# Mutating a helical minibinder against a Paenibacillus ETX/MTX2 toxin

A lysine on a target loop, close to an acidic helix face, marked this site on the ETX/MTX2 toxin from Paenibacillus. All structures and binding effects here came from prediction and were never measured.

Target sequence: MLKKISKSVLALILVTTLFSSLTYADNSGESNEYTPEMYVDYLTELINNGDVGASESLNQFNGLEPSKQETFLRFITSIDYAEAIEDIATGEKETTYNYNGEEVPVTVVDESSSNGTQGGKSSTNALAAANTAASASKSFTFSVFGVDTTTITLTVSWEHNGSVAVRPLQVSYAHVNRNPAFILSETSNNNPGYISEGYFHGSGTWTMRATGAIGFVSDTLGINIKASTPAHRYYSFSSTKGNVKPIPWTAF

Starting binder: MSKEEKMATLKAIMAVLNRAYVQIDTLQDILLPHMEDDDAREMYEEASELFQEVKGSRKAVRDMQGAV

Folding the sequences together gives this model.
């Protein structure tokens, strides 16, 4: 019964959406498309303003055939980009989207780093060997046709005694955005983190929001890290409007 | 139905689903600050379920477009 009601509500929303479209009948499908020349100018401006990594995105984009450049730009300036981030961010590392019958590959490259080993135990100071500092980071880079568009990064540090985490030190976060159709903002973190049940916990969130041309689309992405020692550290990833099952705690 | 007609129909269906996507996304944003209120929270949960159904329908249409 609830699923029948849900389908009826969906049908009602679709009808309402259709009527809203008729009310705004000036939506002729006239091209306001973001051109390859505009994207090159955008990336060049990012480079000139100090985002030297945008040169790699520019090289990747210039390596595409012209028809793929046009498809890339239509995809990243559409709601399909937001949905791809939501879907891939919840567990999939690589997906091919059919966009108007054309295949659009989307990938997520994750990267990790860590520091902090038992090597500090060889100190000549016995007190210094009691607690050891550790750090870790987790990054996700989203790519369309192999062009890097969005990166989010969480970086954390804590102290441990070789068995459990004992003191939080820092939580910091960062992002890179090379998609002009979306704004990506750092919205919260729990700096310096906290200790619970022998684990350090650190987290950060980002809000991705469309810039108006595709409507009022937004999502909140989250990276969470928990760790006892450098050898026992886990991440999870979430999206508020993605699949309701966030990535479970995963060793890294 | 020709391949061209089938694709045009699927694009029209996708345009409707895209509008539903945006409207439900907006509804979730309106409700999210009010989740302490039981009525707003219930509406948000229903909207979230519907959002996932719209995404599922959009995927089905994409799969049909790939098979044309």
């Amino acid at each position: 019964m609830l699923k029948k009601i849900s389908k009826s509500v969906l049908a009602l929303i679709l009808v309402t959406t259709l009527f809203s479209s008729l009310t705004y009948a000036d939506n002729s499908g006239e091209s306001n498309e973001y051109t390859p020349e505009m994207y090159v100018d955008y990336l060049t401006e990012l480079i000139n303003n100090g985002d030297v990594g945008a040169s790699e995105s520019l090289n990747q984009f210039n390596g595409l055939e012209p028809s793929k450049q046009e498809t890339f730009l239509r995809f990243i300036t559409s709601i399909d980009y937001a949905e791809a981030i939501e879907d891939i961010a919840t567990g999939e590392k690589e997906t091919t989207y059919n966009y108007n019958g054309e295949e659009v590959p989307v990938t997520v490259v994750d990267e990790s780093s860590s520091n902090g080993t038992q090597g500090g135990k060889s100190s000549t100071n016995a007190l210094a060997a009691a607690n050891t500092a550790a750090s870790a980071s987790k990054s996700f880079t989203f790519s369309v046709f192999g062009v890097d568009t969005t990166t989010i990064t969480l970086t954390v540090s804590w102290e441990h005694n070789g068995s459990v985490a004992v003191r939080p030190l820092q939580v910091s976060y960062a992002h890179v955005n090379r998609n002009p159709a979306f704004i990506l903002s750092e919205t919260s973190n729990n700096n310096p983190g906290y200790i619970s049940e022998g684990y350090f916990h650190g987290s950060g969130t980002w809000t991705m929001r469309a810039t108006g041309a595709i409507g009022f689309v937004s999502d909140t992405l989250g990276i969470n890290i928990k760790a006892s020692t450098p050898a026992h550290r886990y991440y999870s990833f979430s999206s508020t409007k993605g699949n309701v099952k966030p990535i479970p705690w995963t060793a890294f | 139905m020709s391949k061209e007609e089938k694709m045009a129909t699927l694009k029209a269906i996708m345009a409707v689903l895209n509008r539903a996507y945006v409207q439900i996304d907006t509804l979730q944003d309106i409700l999210l600050p009010h989740m302490e209120d039981d009525d707003a929270r219930e509406m948000y949960e229903e909207a979230s379920e519907l959002f996932q159904e719209v995404k599922g329908s959009r995927k089905a249409v994409r799969d049909m477009q790939g098979a044309v």

A script mutated the 68-residue binder, always working from the best design so far, the parent sequence. Mutated positions belonged to the binder, and their contact partners to the target.

## Trial 1

Ile24Met, Thr26Asn and Phe51Leu altered the first two helices. Ile24 had no steady partner, Thr26 hydrogen-bonded to the target's Phe216 backbone, and Phe51 rested against Lys241. Predicted binding came out weaker than for the parent sequence. Met24 only grazed Leu14, while Asn26 and Leu51 nearly lost their partners, which probably loosened the hold on both target loops.

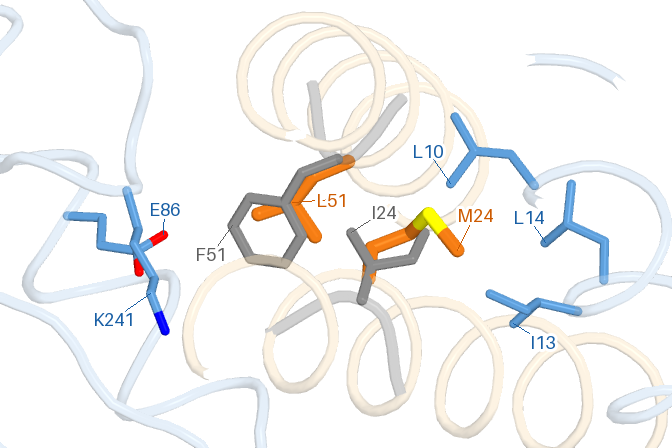
Ile24Met and Phe51Leu near target Leu14 and Lys241, with old side chains gray, new ones orange and target residues blue. These views use one predicted model apiece and draw its polar contacts as dashes; only those that persist from model to model count as bonds in the text.

## Trial 2

Arg58Phe, Arg62Leu and Gly66Asp came next. Both arginines formed salt bridges with target Glu83, Arg58 also with Asp80, while Gly66 brushed Asn98. Predicted binding fell sharply, and no reliable pose emerged. Removing positive charges opposite an acidic helix was the likely cause.

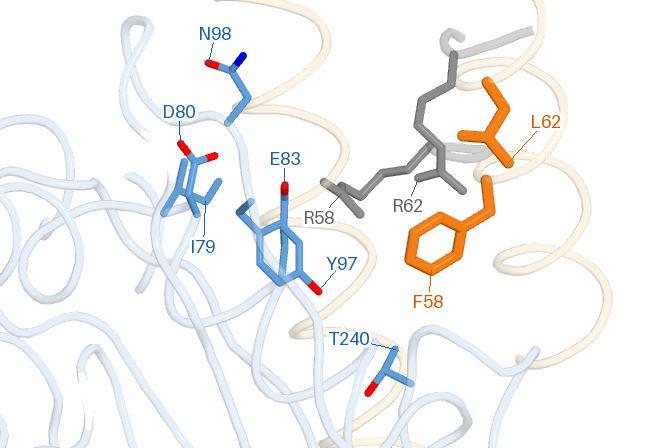
Arg58Phe and Arg62Leu beside target Asp80, Glu83 and Tyr97.

## Trial 3

Val22Tyr, Gln28Ala and Lys55Asn replaced a valine skimming the target's Phe216 region, a glutamine against Lys241, and a lysine paired with Glu86 and Asp87. The variant showed a large predicted affinity loss and could not be placed confidently. Lost charge pairing or crowding by tyrosine could have explained it.

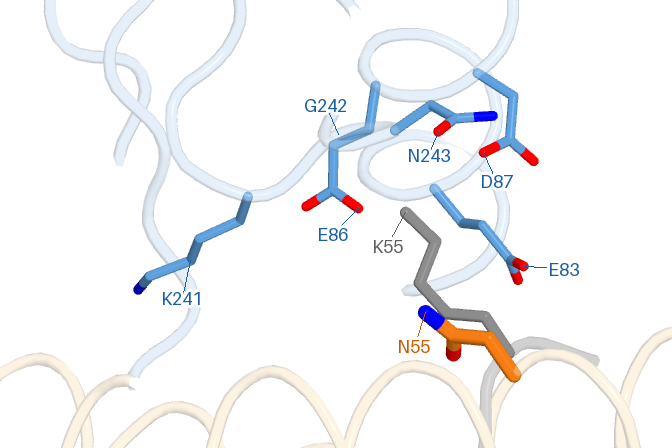
Lys55Asn, laid onto the parent pose, near target Glu86, Asp87 and Lys241.

## Trial 4

This trial combined Tyr21Phe, Ile24Val and Asp25Gly. Tyr21 lay against target Ile79, Glu83 and Val217 and hydrogen-bonded to Glu86. Ile24 was free, and Asp25 paired with Lys241 but sat near the like-charged Glu86.

Predicted binding came out about equal to the parent's. Phe21 retained Ile79 and Glu83, Val24 stayed free, and Gly25 kept a backbone hydrogen bond to Lys241. Relief from repulsion may have offset the lost bonds.

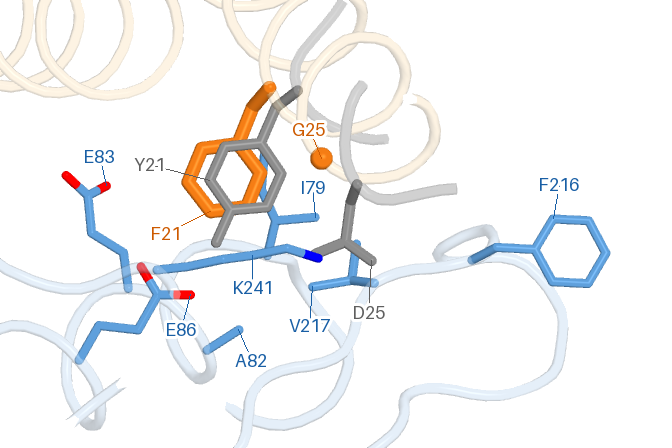
Tyr21Phe and Asp25Gly near target Ile79, Glu86 and Lys241.

## Trial 5

Asp25Ser, Thr26Lys and Gln28Met changed the residues meeting target Lys241 (Asp25, Gln28) and the Phe216 backbone (Thr26). With these applied, predicted binding went up, and the variant became the parent sequence.

Ser25 hydrogen-bonded to Lys241 without bringing negative charge near Glu86, a plausible advantage. Lys26 lay against Phe216 and Met28 against Lys241. Elsewhere, binder Asp39 reached target Lys3, and binder Phe51 reached Glu86. No mutation could be credited alone.

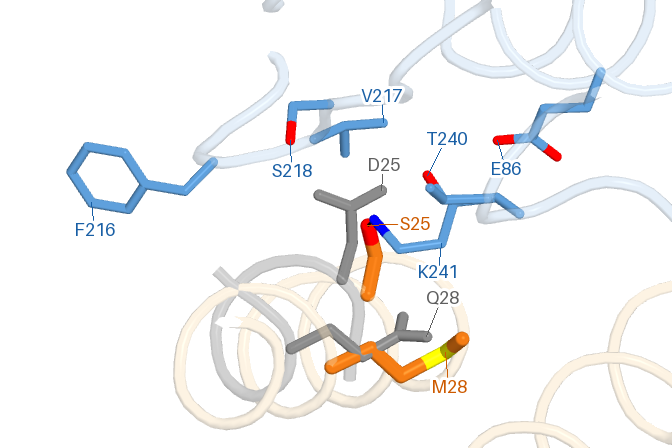
Asp25Ser and Gln28Met near target Glu86 and Lys241.

## Trial 6

Ala20Ser, Gln23Arg and Leu32Lys replaced two unengaged residues and a glutamine touching target Thr17. The result was predicted affinity parity. Ser20 stayed free, Arg23 only skimmed Thr17 and Ser21, and Lys32 met Thr240, suggesting tolerant edge positions.

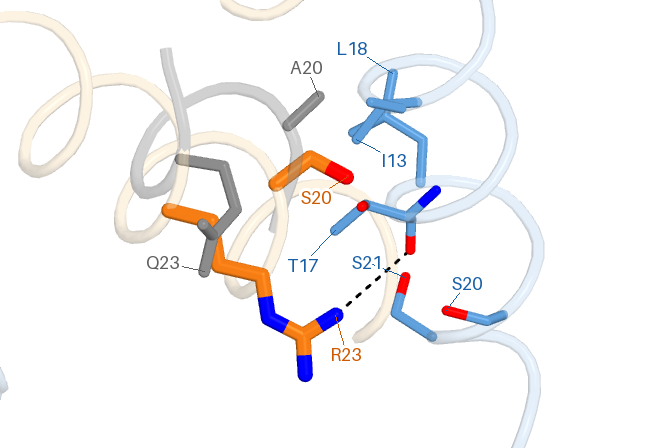
Gln23Arg and Ala20Ser near target Thr17 and Ser21.

## Trial 7

Met28Tyr, Asp39Val and Glu46Met changed residues touching target Lys241, Lys3 and, faintly, the helix around Lys7, respectively. Modelled binding came out weaker than the parent's. Tyr28 kept Lys241 and Met46 met Lys3, Ser6 and Lys7, but Val39 lost its partner and binder Phe51 left Glu86. Those losses may have outweighed the added packing.

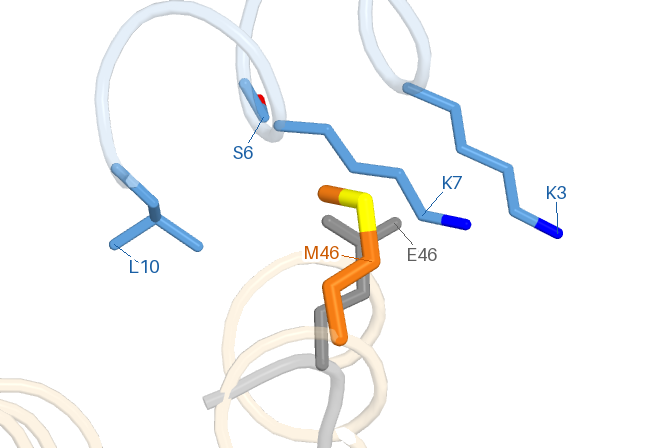
Glu46Met near target Lys3, Ser6 and Lys7.

## Trial 8

Ser25Tyr, Lys26Val and Lys55Thr replaced partners of target Lys241, Phe216 and the Glu86/Asp87 pair, respectively. Expected binding dropped steeply, with no dependable pose. Position 55 had again lost its charge, and tyrosine may have overfilled a spot that accepted glycine and serine.

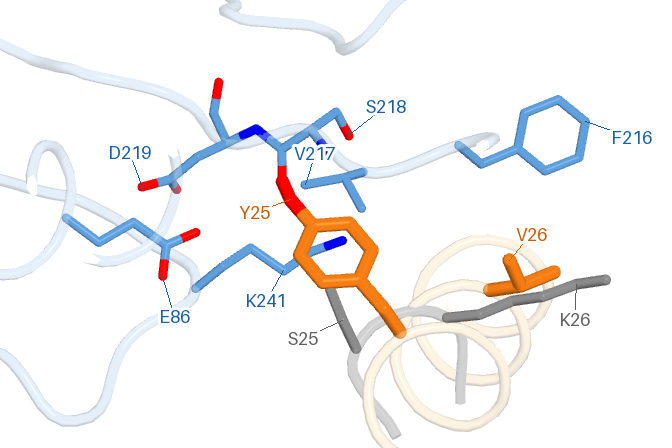
Ser25Tyr and Lys26Val near target Glu86, Phe216 and Lys241.

## Trial 9

Tyr44Lys, Arg58Lys and Gly66Ser followed. Tyr44 hydrogen-bonded to the target's Thr240 backbone, Arg58 engaged Ile79, Asp80 and Glu83, and Gly66 brushed Asn98. The variant gave a large predicted affinity loss.

The pose shifted. Lys58 kept its salt bridges but left Ile79, Lys44 touched Thr240 without the hydrogen bond, and Ser66 barely engaged. Preserving charge was apparently insufficient, though either lysine could have been responsible.

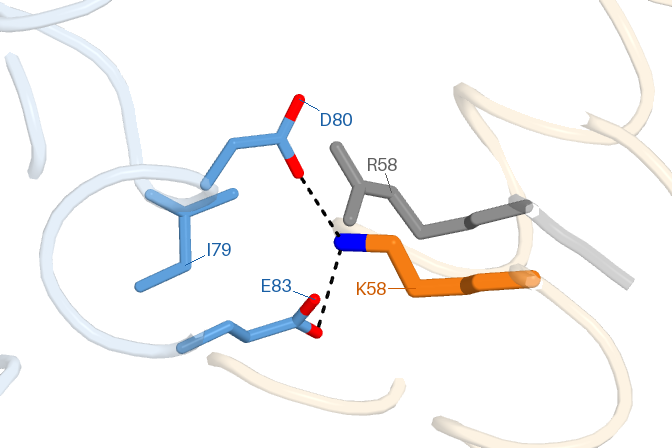
Arg58Lys beside target Ile79, Asp80 and Glu83.

## Trial 10

Ala20Ile, Tyr21Asp and Ala40Leu replaced two largely unengaged alanines and the tyrosine spanning target Ile79, Glu83, Glu86 and Val217. Predicted binding came out far weaker than the parent's. Asp21 retained only Ile79, the other replacements added little, and binder Lys55 lost Asp87. A short acid probably suited this acidic surface poorly.

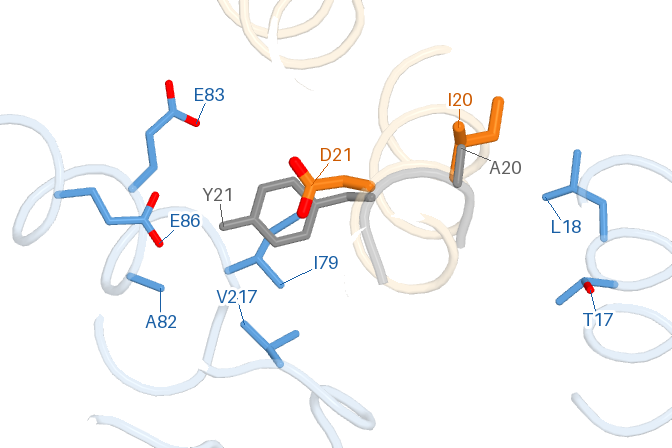
Tyr21Asp and Ala20Ile near target Leu18, Ile79 and Glu83.

## Trial 11

Asp29Glu, Asp39Glu and Ser48His were combined. Asp29 bonded to target Ser218 and Lys241, Asp39 touched Lys3, and Ser48 was free. With these applied, predicted binding stayed flat. Glu29 kept the Lys241 salt bridge, and His48 hydrogen-bonded to the Thr240 backbone, perhaps balancing the lost Lys3 contact and Ser218 hydrogen bond.

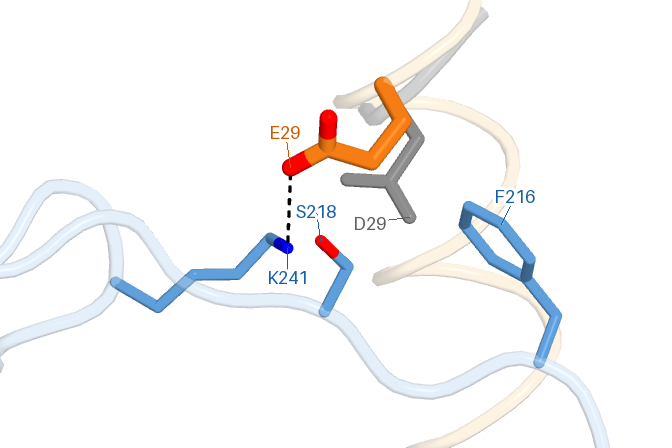
Asp29Glu near target Phe216, Ser218 and Lys241.

## Trial 12

Arg19Lys, Lys26Ile and Asp29Glu changed partners of target Ser21, Phe216 and Ser218/Lys241, respectively. The variant showed predicted affinity parity. Each replacement kept those partners, and binder Lys59 and Arg62 gained salt bridges to Glu94. Position 26 seemed able to pack without a charge.

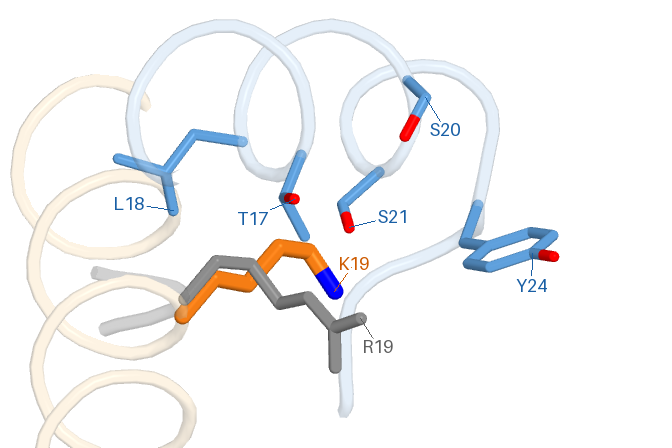
Arg19Lys near target Ser21 and Tyr24.

## Trial 13

Lys26Phe, Ala40Val and Ala47Asp replaced the lysine on target Phe216 and alanines skimming Leu2 and Leu10. Computed binding came out far weaker than the parent's, and the pose was uncertain. An oversized ring or an acid beside Leu10 may have interfered, but no contacts were available to tell.

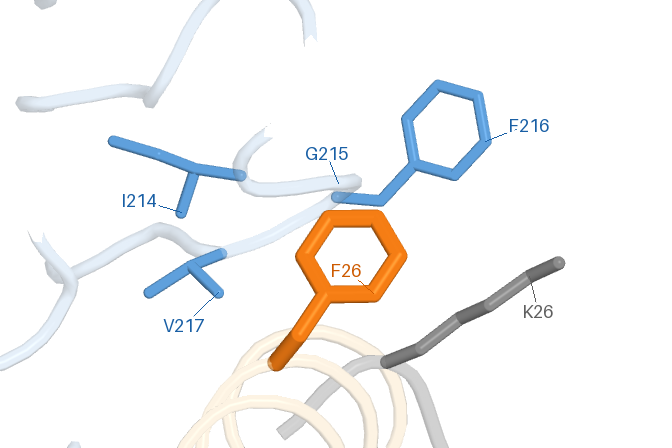
Lys26Phe, laid onto the parent pose, near target Gly215 and Phe216.

## Trial 14

Ala15Leu, Tyr21Val and Asp29Glu changed a free alanine, the tyrosine against the target's acidic helix, and the acid paired with Lys241. Predicted binding went down sharply. Leu15 stayed free, Glu29 kept its salt bridge, and Val21 reached only Ile79. Since Glu29 had been tolerated earlier, losing the aromatic ring was the likeliest cause.

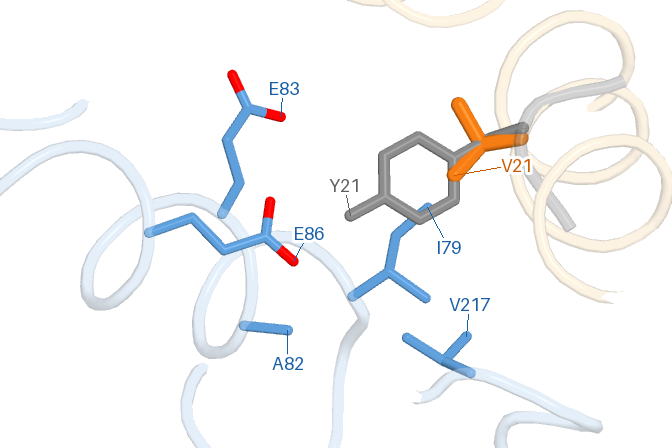
Tyr21Val near target Ile79, Glu83 and Glu86.

## Trial 15

Gln52Arg, Lys55Gln and Arg62Leu altered the second helix. Gln52 hydrogen-bonded to the backbone of target Lys241 and Gly242, while Lys55 and Arg62 paired with the acidic helix. The variant gave a large predicted affinity loss, without a trustworthy pose. Arg52 apparently could not substitute for the removed charges.

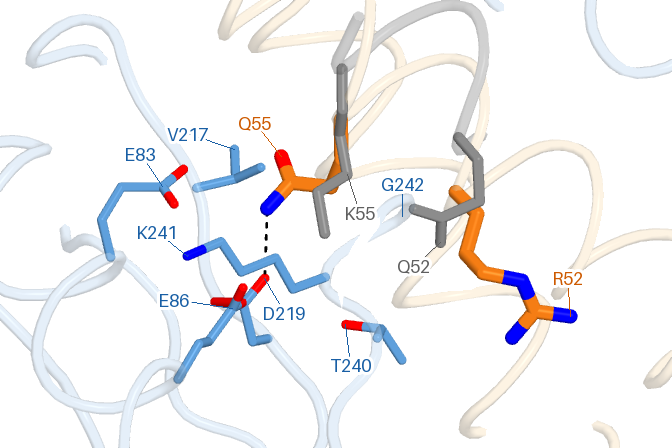
Lys55Gln and Gln52Arg near target Glu86, Lys241 and Gly242.

## Trial 16

Val22Ser, Met43Leu and Glu46Phe were combined. Val22 lay against target Val217, Met43 was free, and Glu46 grazed Ser6, Lys7 and Leu10. Predicted binding came out stronger than the parent's, and the mutations were kept.

Ser22 hydrogen-bonded to the Phe216 backbone, Leu43 met Leu10, and Phe46 covered Lys7, Leu10 and Ala11. The new bond and nonpolar packing plausibly both helped, though neither was tested separately.

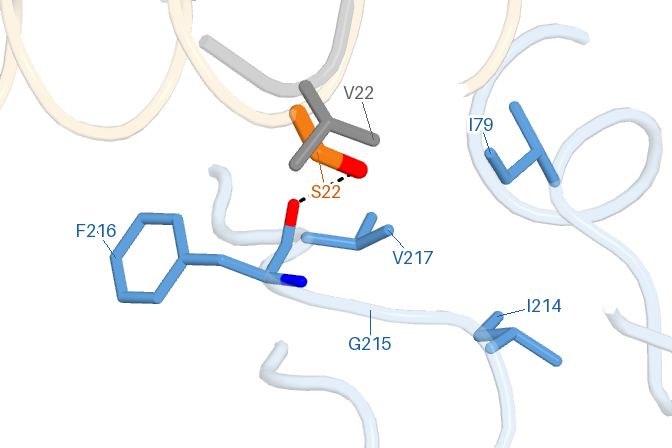
Val22Ser near target Phe216 and Val217.

## What the predictions favored

The best design carried Val22Ser, Asp25Ser, Thr26Lys, Gln28Met, Met43Leu and Glu46Phe. Its predicted binding was far better than the starting binder's, with a confidently modelled interface.

Final binder: MSKEEKMATLKAIMAVLNRAYSQISKLMDILLPHMEDDDARELYEFASELFQEVKGSRKAVRDMQGAV

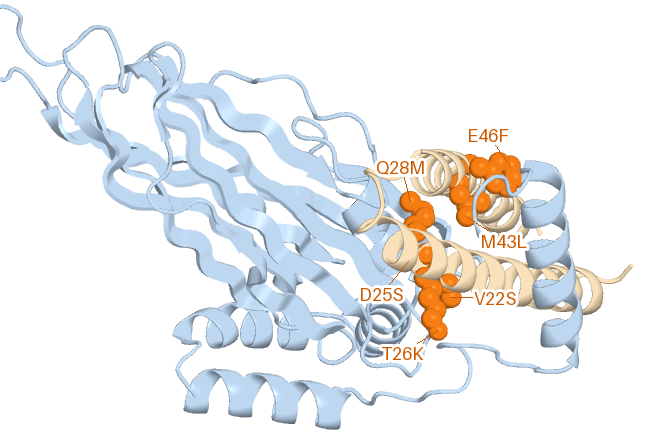
The final complex, with the target pale blue, the binder pale orange and mutated side chains as orange spheres.

Although mutations were always tested in groups, the predictions favored binder Lys55, Arg58 and Arg62 opposite target Asp80, Glu83, Glu86 and Asp87, with an aromatic ring at binder position 21 against Ile79. Around target Lys241, they favored a small neutral residue at 25, an acid at 29, packing from Met28 and Phe51, and backbone hydrogen bonds from Gln52. Binder Ser22 and either lysine or isoleucine at 26 suited target Phe216, while binder Leu43 and Phe46 suited target Leu10.

The changes to avoid were those that accompanied large predicted losses: neutralizing the binder's basic trio, swapping its Arg58 for lysine, removing its ring at 21, or placing bulky aromatics at 22, 25 or 26.